Redesigning a nanobody against a DUF6699 domain-containing protein

The surface this nanobody covers is made of beta strands and neighbouring loops, where nonpolar side chains and a histidine lie beside several acidic residues. It belongs to a DUF6699 domain-containing protein from Microascaceae. All structures and binding effects described here are inferred by computation, not observed.

Target sequence: MAATAKKTDVRNINDLEKEGIELKISPETQKTGWKINTSPSTVDDPAVLKELLTTPAVKRIDLQFPLGIEVTARNLKGVTIKDALDAIHKAYKKRADDELDNPYLAGFEWDKEESWTKLIVHLSKTSSAPIEKKKKK

Starting nanobody sequence: QVQLQESGGGLVQAGGSLRLSCAVSGIIFSSAKLYWYRQAPGKQRELVAIIYVLGFTYYADSAKGRFTISRDNTKNTVYLQMDNLKPEDTAVYYCNARWKGVDYWGQGTQVTVSS

Modelled complex:
């Protein structure tokens, strides 16, 4: 979780390719229930916002919308899920619902064959599933 | 050897439908991004639709609401369902797979929409 992030482990994303280090995206990003034109605080479980976006943690990452814009999330202590959503929200906060074909964040995809430094932002017409899957209760 | 083979093109009346298929071999299909492009005579090739590895889809404005891209990873095939066809949709339609940073193209299938 965010408490496991170490400041000394935060990487420059450009170094990952040279070192052969695979980036992993937090699975919580698939379950936010978040509309990109609303405050990130409206995610289904706000506790996930403080978690790191990726493992290893990186200082900067670009977020590419298919057929659209690119935004950048930065945090010297490691880009968090909040940082990513803030960057997205800044670009979309003034858009009305009817101006968005796919308003919900569905998740991110890292396609290292295209870029080691970018995540593709995937959107959907419907909200994502509730947080954390199935709790084994 | 990578091969992309389009099929399903032909002549159709305006308002009709066609389903294009593209069978892909020689790559790990489930790891590829799949695209449909089209090119009308005298025009530049233009993007129609994209389907990503995870199944997310995106459409050019000219295709939204009428065309649907889909993939079947068990058959290594990408599809384009084209509904409410217009004469302006007349073109050669090309399948494109992007895998490991390389683009692979089919030979194209002709779609002709008569009024």
């Amino acid at each position: 979780m965010a408490a496991t992030a170490k400041k000394t482990d935060v990487r420059n994303i450009n170094d990952l390719e040279k070192e052969g280090i695979e980036l992993k995206i937090s699975p919580e990003t698939q379950k936010t229930g978040w509309k990109i034109n609303t405050s990130p605080s409206t995610v289904d479980d706000p506790a996930v916002l403080k978690e790191l976006l990726t493992t290893p943690a990186v200082k900067r990452i670009d977020l590419q919308f298919p057929l659209g814009i690119e935004v950048t999330a930065r945090n010297l202590k490691g880009v968090t899920i909040k940082d990513a959503l803030d960057a997205i929200h800044k670009a979309y906060k003034k858009r009305a619902d009817d101006e968005l074909d796919n308003p919900y964040l569905a998740g991110f995809e890292w396609d290292k064959e295209e870029s080691w430094t970018k995540l593709i932002v995937h959107l959907s017409k419907t909200s994502s599933a509730p947080i954390e899957k199935k709790k084994k209760k | 050897q990578v091969q992309l083979q389009e099929s399903g093109g032909g002549l159709v009346q305006a308002g009709g439908s066609l389903r294009l298929s593209c069978a892909v071999s020689g790559i790990i299909f489930s790891s590829a991004k799949l695209y449909w492009y089209r090119q009308a005579p005298g025009k530049q090739r233009e993007l129609v639709a994209i389907i990503y590895v995870l199944g997310f889809t995106y459409y050019a404005d000219s295709a939204k609401g009428r065309f649907t891209i889909s993939r079947d990873n068990t058959k290594n095939t990408v599809y384009l369902q084209m509904d409410n066809l217009k004469p302006e949709d007349t073109a050669v339609y090309y399948c494109n797979a992007r895998w490991k940073g390389v683009d692979y193209w089919g030979q194209g299938t002709q779609v002709t929409v008569s009024s």

Numbering is sequential along each chain, rather than by an antibody scheme. At the start, the binder's CDR2 loop lies against target P66, L67, A106, E109, I120 and H122. Binder K33 in CDR1, with R98 and K100 in CDR3, faces the acidic target loop bearing D111, E113 and E114. Mutations are always in the binder, and each design is compared with the working design, the highest ranked up to that point.

1. What happens with Y52->S and F56->Y in CDR2, plus R98->Y in CDR3? The design ranks far worse, and no reliable binding arrangement emerges. Y52 had rested against target P66, I120 and H122, F56 against A106 and H122, and R98 had formed a salt bridge with E114. Serine gives up a ring and tyrosine a positive charge, so either loss could be responsible.

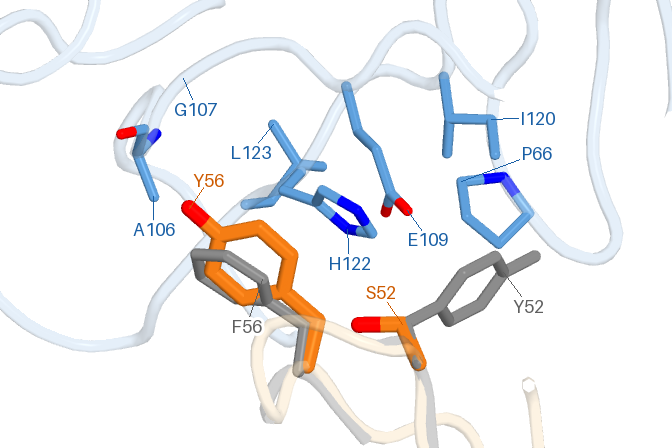
F56->Y and Y52->S, overlaid on the earlier pose near target P66, A106, I120 and H122, with old side chains gray, new ones orange and target residues blue. Throughout, dashed lines are the polar contacts of just the one model drawn; the text goes by what most predictions agree on, which may be fewer bonds.

2. What does V53->K do on its own in CDR2? It is predicted to strengthen binding, and this becomes the working design. Valine and lysine both only graze target E109, so the contacts do not explain the gain. A positive charge near so acidic a surface may help at a distance.

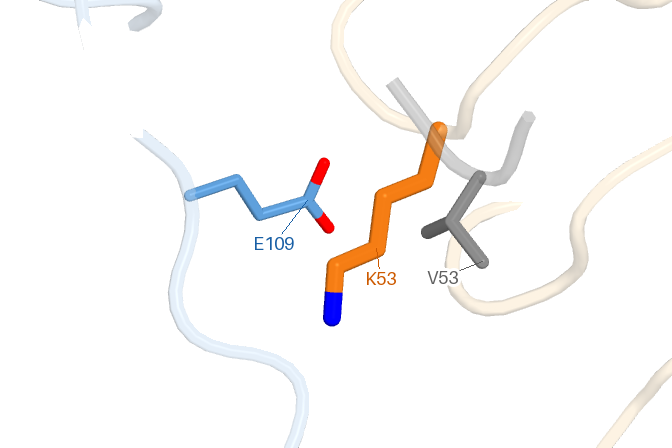
V53->K beside target E109.

3. How does the binder respond to Y52->W, F56->Y and, in CDR3, G101->K? The design is inferior by the score and is set aside. W52 keeps target P66 and H122 but trades I120 for E109. Y56 hydrogen-bonds to Q30 and adds G107 and I131, while position 101 still only brushes E113. However, the binder moves: its L47 and I50 leave target L67, and its Y58 leaves P66. Those losses may outweigh the new contacts.

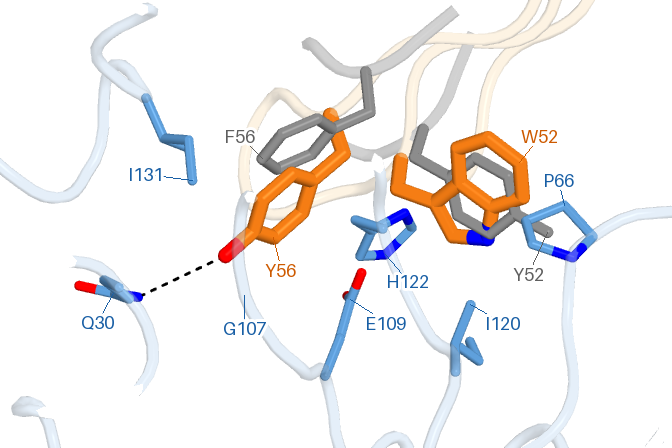
F56->Y and Y52->W among target Q30, P66, E109, I120 and H122.

4. And if K33->I in CDR1 accompanies K100->R and G101->K in CDR3? The set is predicted to be advantageous and is carried forward. I33 still touches target E114, though without lysine's salt bridge. R100 loses the backbone hydrogen bond and close contact that K100 had with E113, whereas K101 now lies against E114. Binder L47 and I50 lose target L67. With so much given up, the contacts hardly explain the gain; positive charge may be better placed in CDR3, but no mutation can be credited alone.

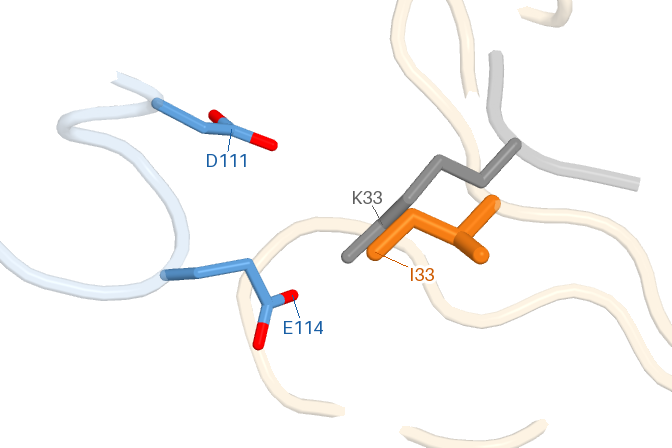
K33->I beside target D111 and E114.

5. What follows from Y52->F, F56->M and Y58->T, all in CDR2? Binding is predicted to weaken greatly, and the complex cannot be modelled with confidence. The three original rings all met target H122. Y58 also touched P66 and L67 and hydrogen-bonded to H122 and the L123 backbone. Threonine is probably too short for that role and methionine lacks a flat face, though the effects cannot be separated.

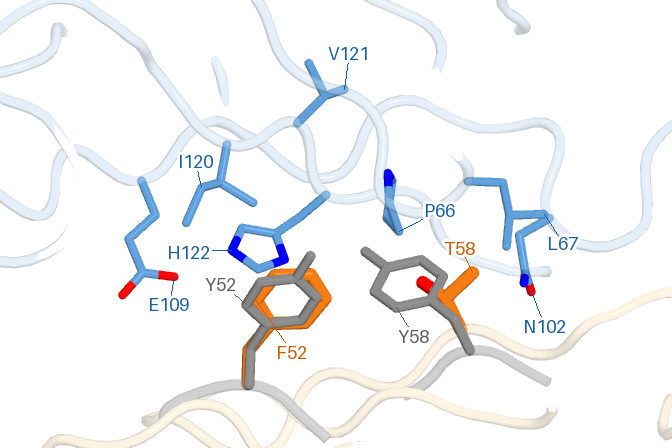
Y58->T and Y52->F near target P66, L67, I120 and H122.

6. How do K53->M and Y59->W in CDR2 fare with K101->S in CDR3? They rank far worse, leaving the binder's placement uncertain. In the working design K53 has come to form a salt bridge with target D111 and to touch E109, while K101 meets E114 and Y59 only skims L67. Removing both positive charges beside the acidic loop is a plausible cause, although the bulkier tryptophan may contribute.

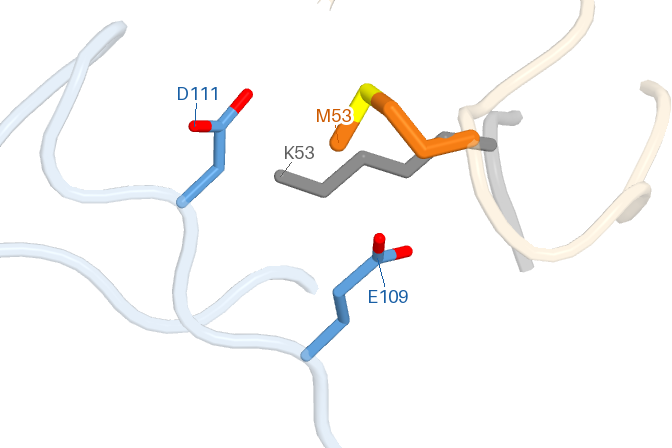
K53->M near target E109 and D111.

7. What do Y52->W and F56->Y give when joined by W99->F in CDR3? This design is superior by the score and becomes the working design. W52 retains target P66, I120 and H122, and Y56 retains A106 and H122 while its hydroxyl allows a hydrogen bond to Q30. Position 99 hardly meets E113 either way. Binder L47 regains L67 and the L54 backbone hydrogen-bonds to E109, though Y58 loses P66 and its bonds to H122 and L123. The same CDR2 pair ranked worse in design 3, so its value appears to depend on the surrounding residues.

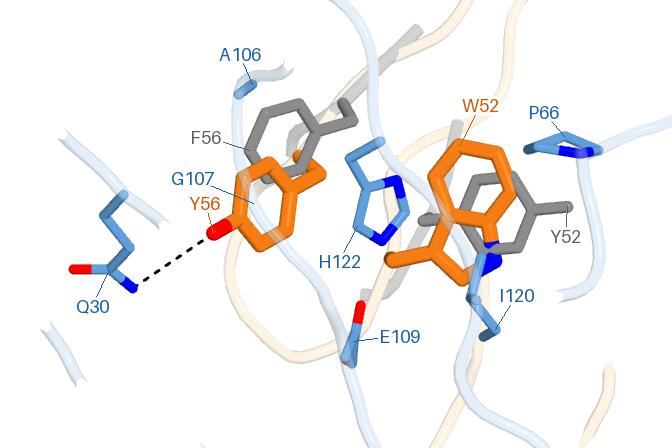
F56->Y and Y52->W among target Q30, P66, A106, I120 and H122.

8. What is the effect of L54->T alone in CDR2? It is predicted to be severely damaging, with no dependable model of the complex. L54 had lain against target E109 and hydrogen-bonded to it through the backbone. Threonine has the same backbone atoms, so the likely loss is leucine's particular reach and shape, which may hold the loop in position.

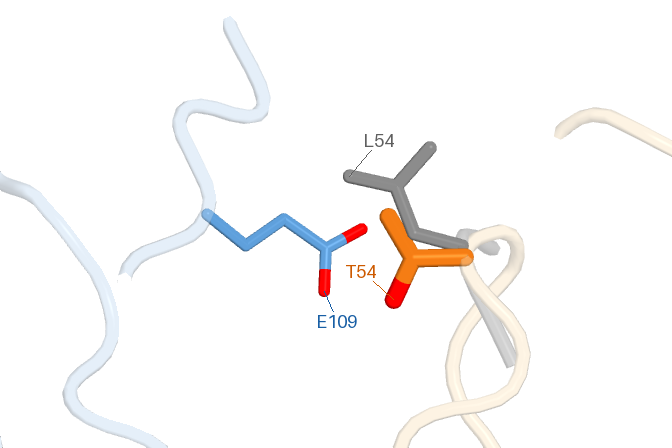
L54->T, overlaid on the earlier pose beside target E109.

9. Where do I33->G, K53->Y and R98->K, spread across the CDRs, leave the design? It is far inferior by the score, and its docking is unresolved. I33 had touched target E114, K53 had formed salt bridges with D111 and E113, and R98 had paired with E114. Glycine removes a side chain, tyrosine removes a charge, and lysine keeps the charge without arginine's broad hydrogen-bonding tip. Any of these could loosen the hold on the acidic loop.

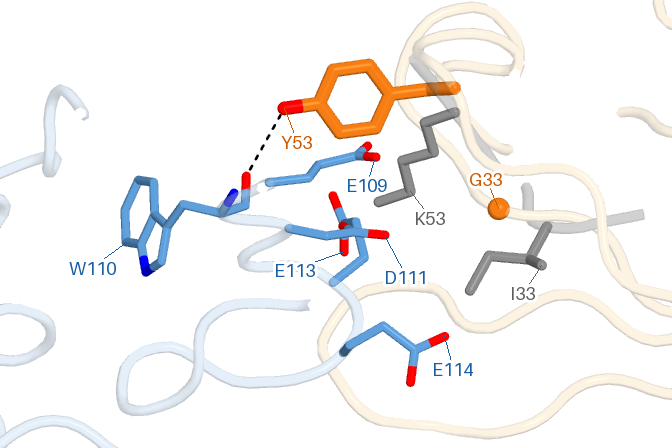
K53->Y and I33->G near target D111, E113 and E114.

10. What about I33->G with Y56->F and F99->I? The combination ranks far worse and yields no trustworthy pose. Glycine cannot supply I33's contact with target E114, and phenylalanine lacks the hydroxyl for Y56's bond to Q30; F99 had only grazed E113. Since earlier working designs carried F56, suspicion falls more on the other mutations, though none is isolated.

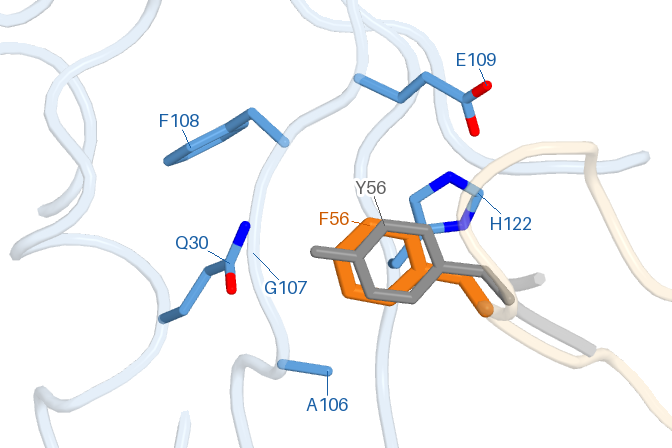
Y56->F near target Q30, A106 and H122.

11. How does the interface take W52->M, Y56->L and R98->K? Predicted binding is much weaker, and no convincing complex forms in the model. W52 and Y56 had together covered target P66, A106, I120 and H122. Their replacements are nonpolar but not flat, which suggests that hydrophobicity is not enough here. The altered partner for E114 at position 98 clouds that inference.

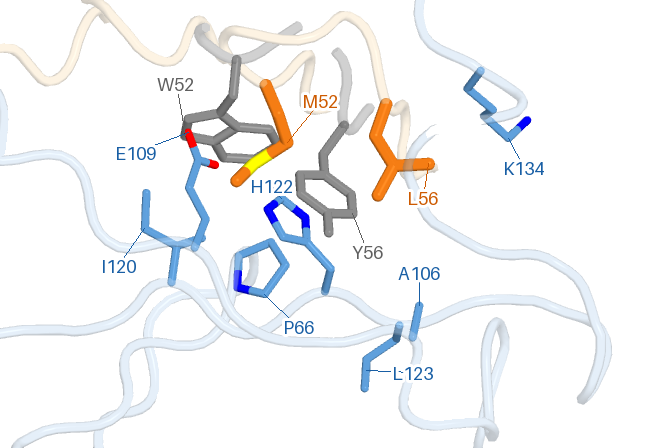
Y56->L and W52->M near target P66, A106, I120 and H122.

12. What comes of W52->Q and Y56->L together with F99->R? These are predicted to be highly damaging, and the binder finds no settled position. Again both rings beside target H122 go, along with the group that bonded to Q30. Arginine at 99 might suit nearby E113, but any such benefit fails to compensate. R98 is untouched this time, which adds weight to the case for the rings.

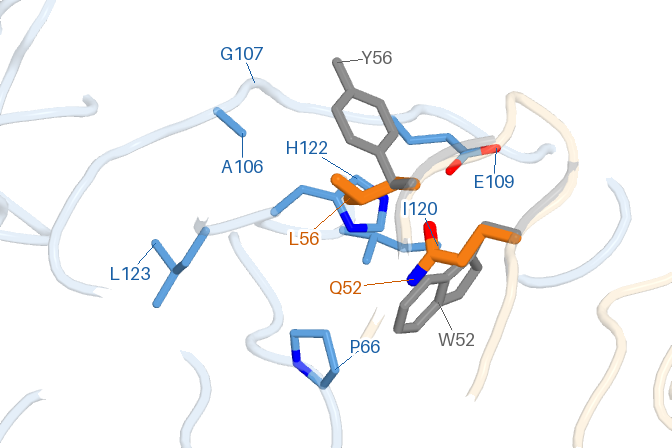
Y56->L and W52->Q, overlaid on the earlier pose near target P66, A106, I120 and H122.

13. What does the single mutation Y56->R bring? The design ranks far worse, with no credible placement on the target. Y56 had lain against target A106 and H122 and bonded to Q30. Arginine can also form hydrogen bonds, but it is flexible and charged. As both phenylalanine and tyrosine have served here, this pocket probably favors an uncharged ring.

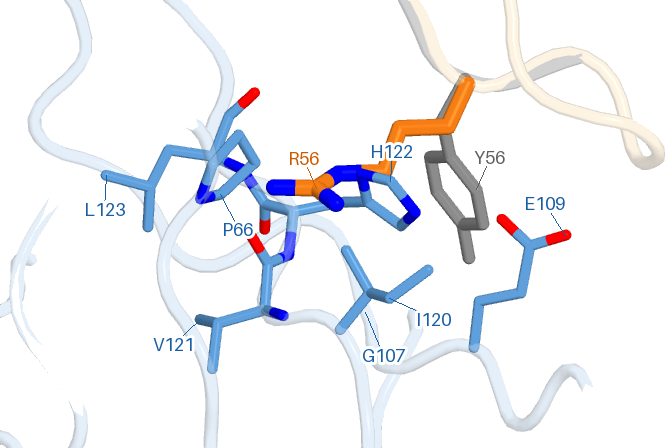
Y56->R, overlaid on the earlier pose near target G107, E109 and H122.

14. How do L54->I, Y58->V and R100->N compare? They are far inferior by the score, and the binding geometry is left in doubt. L54 had met target E109, Y58 had met L67, and R100 had by now formed a salt bridge with E113. Valine shortens a contact and asparagine drops a charge. Isoleucine, like threonine, branches next to the backbone and may not reproduce leucine's fit, but the blame cannot be apportioned.

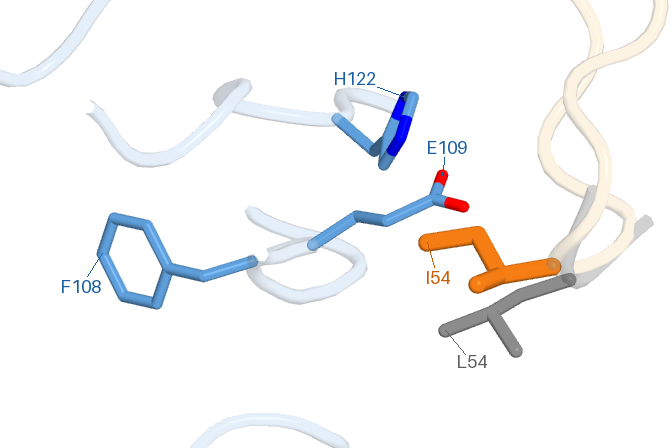
L54->I, overlaid on the earlier pose near target F108, E109 and H122.

15. What results from I33->R, W52->L and L54->R? Binding is predicted to weaken sharply. The binder settles differently: R33 touches target E114 and I120 without a salt bridge, L52 only skims the residues tryptophan covered, and R54 leaves E109 for H122. Y56 loses its bond to Q30. Y58 regains P66 and its bond to the L123 backbone, and binder D61 escapes the like charge of target D101, but these gains apparently cannot offset the disrupted CDR2 fit. Adding positive charge evidently does not suffice.

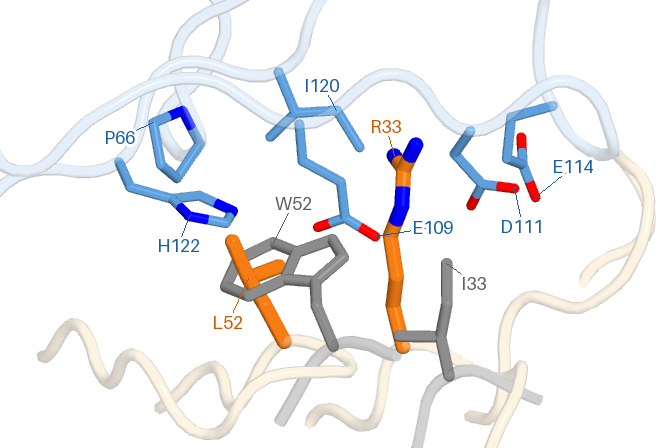
W52->L and I33->R near target P66, E114, I120 and H122.

16. What happens when L54->I, Y56->R and R98->K are combined? The design ranks far worse, and its pose cannot be assigned reliably. The mutations alter the residues that met target E109, the Q30, A106 and H122 pocket, and E114, respectively. Y56->R was already very damaging alone in the predictions, so this result says little about the other two.

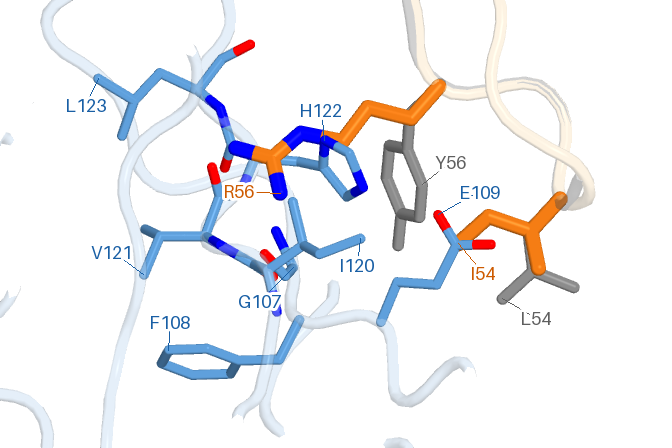
Y56->R and L54->I, overlaid on the earlier pose near target G107, E109 and H122.

The best design overall is design 7, which carries K33->I, Y52->W, V53->K, F56->Y, W99->F, K100->R and G101->K. It ranks far better than the start, although its predicted interface is only moderately certain.

Final nanobody sequence: QVQLQESGGGLVQAGGSLRLSCAVSGIIFSSAILYWYRQAPGKQRELVAIIWKLGYTYYADSAKGRFTISRDNTKNTVYLQMDNLKPEDTAVYYCNARFRKVDYWGQGTQVTVSS

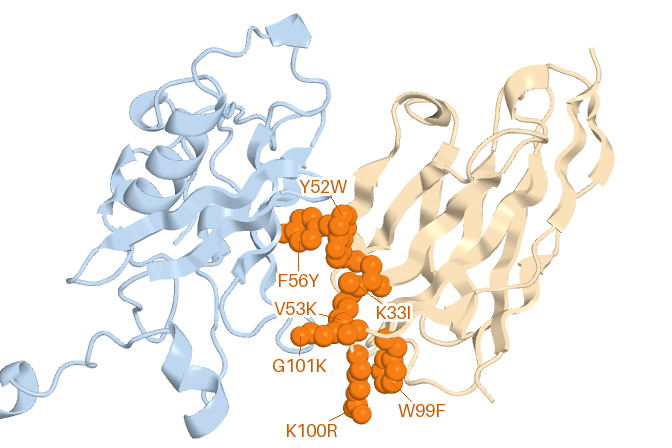
The final complex, with the target pale blue, the binder pale orange and the side chains that differ from the start as orange spheres.

What, then, does this target want from a binder? The predictions favor aromatic rings at binder positions 52 and 56, with tryptophan over target P66, I120 and H122, and tyrosine against A106 and H122 within reach of Q30. They favor leucine at 54 beside E109, and the best design keeps L47 and Y58 against L67. Toward the acidic loop they favor well-placed positive charges: K53 by D111 and E113, R100 by E113, and R98 and K101 by E114, where position 33 can be nonpolar. Framework K64 also pairs with target D101.

The clearest things to avoid are threonine at 54 and arginine at 56, each predicted to be severely damaging alone. On the less direct evidence of combined mutations, the predictions also disfavor removing the rings at 52 and 58, placing glycine at 33, replacing R98 and stripping positive charge from beside the acidic loop.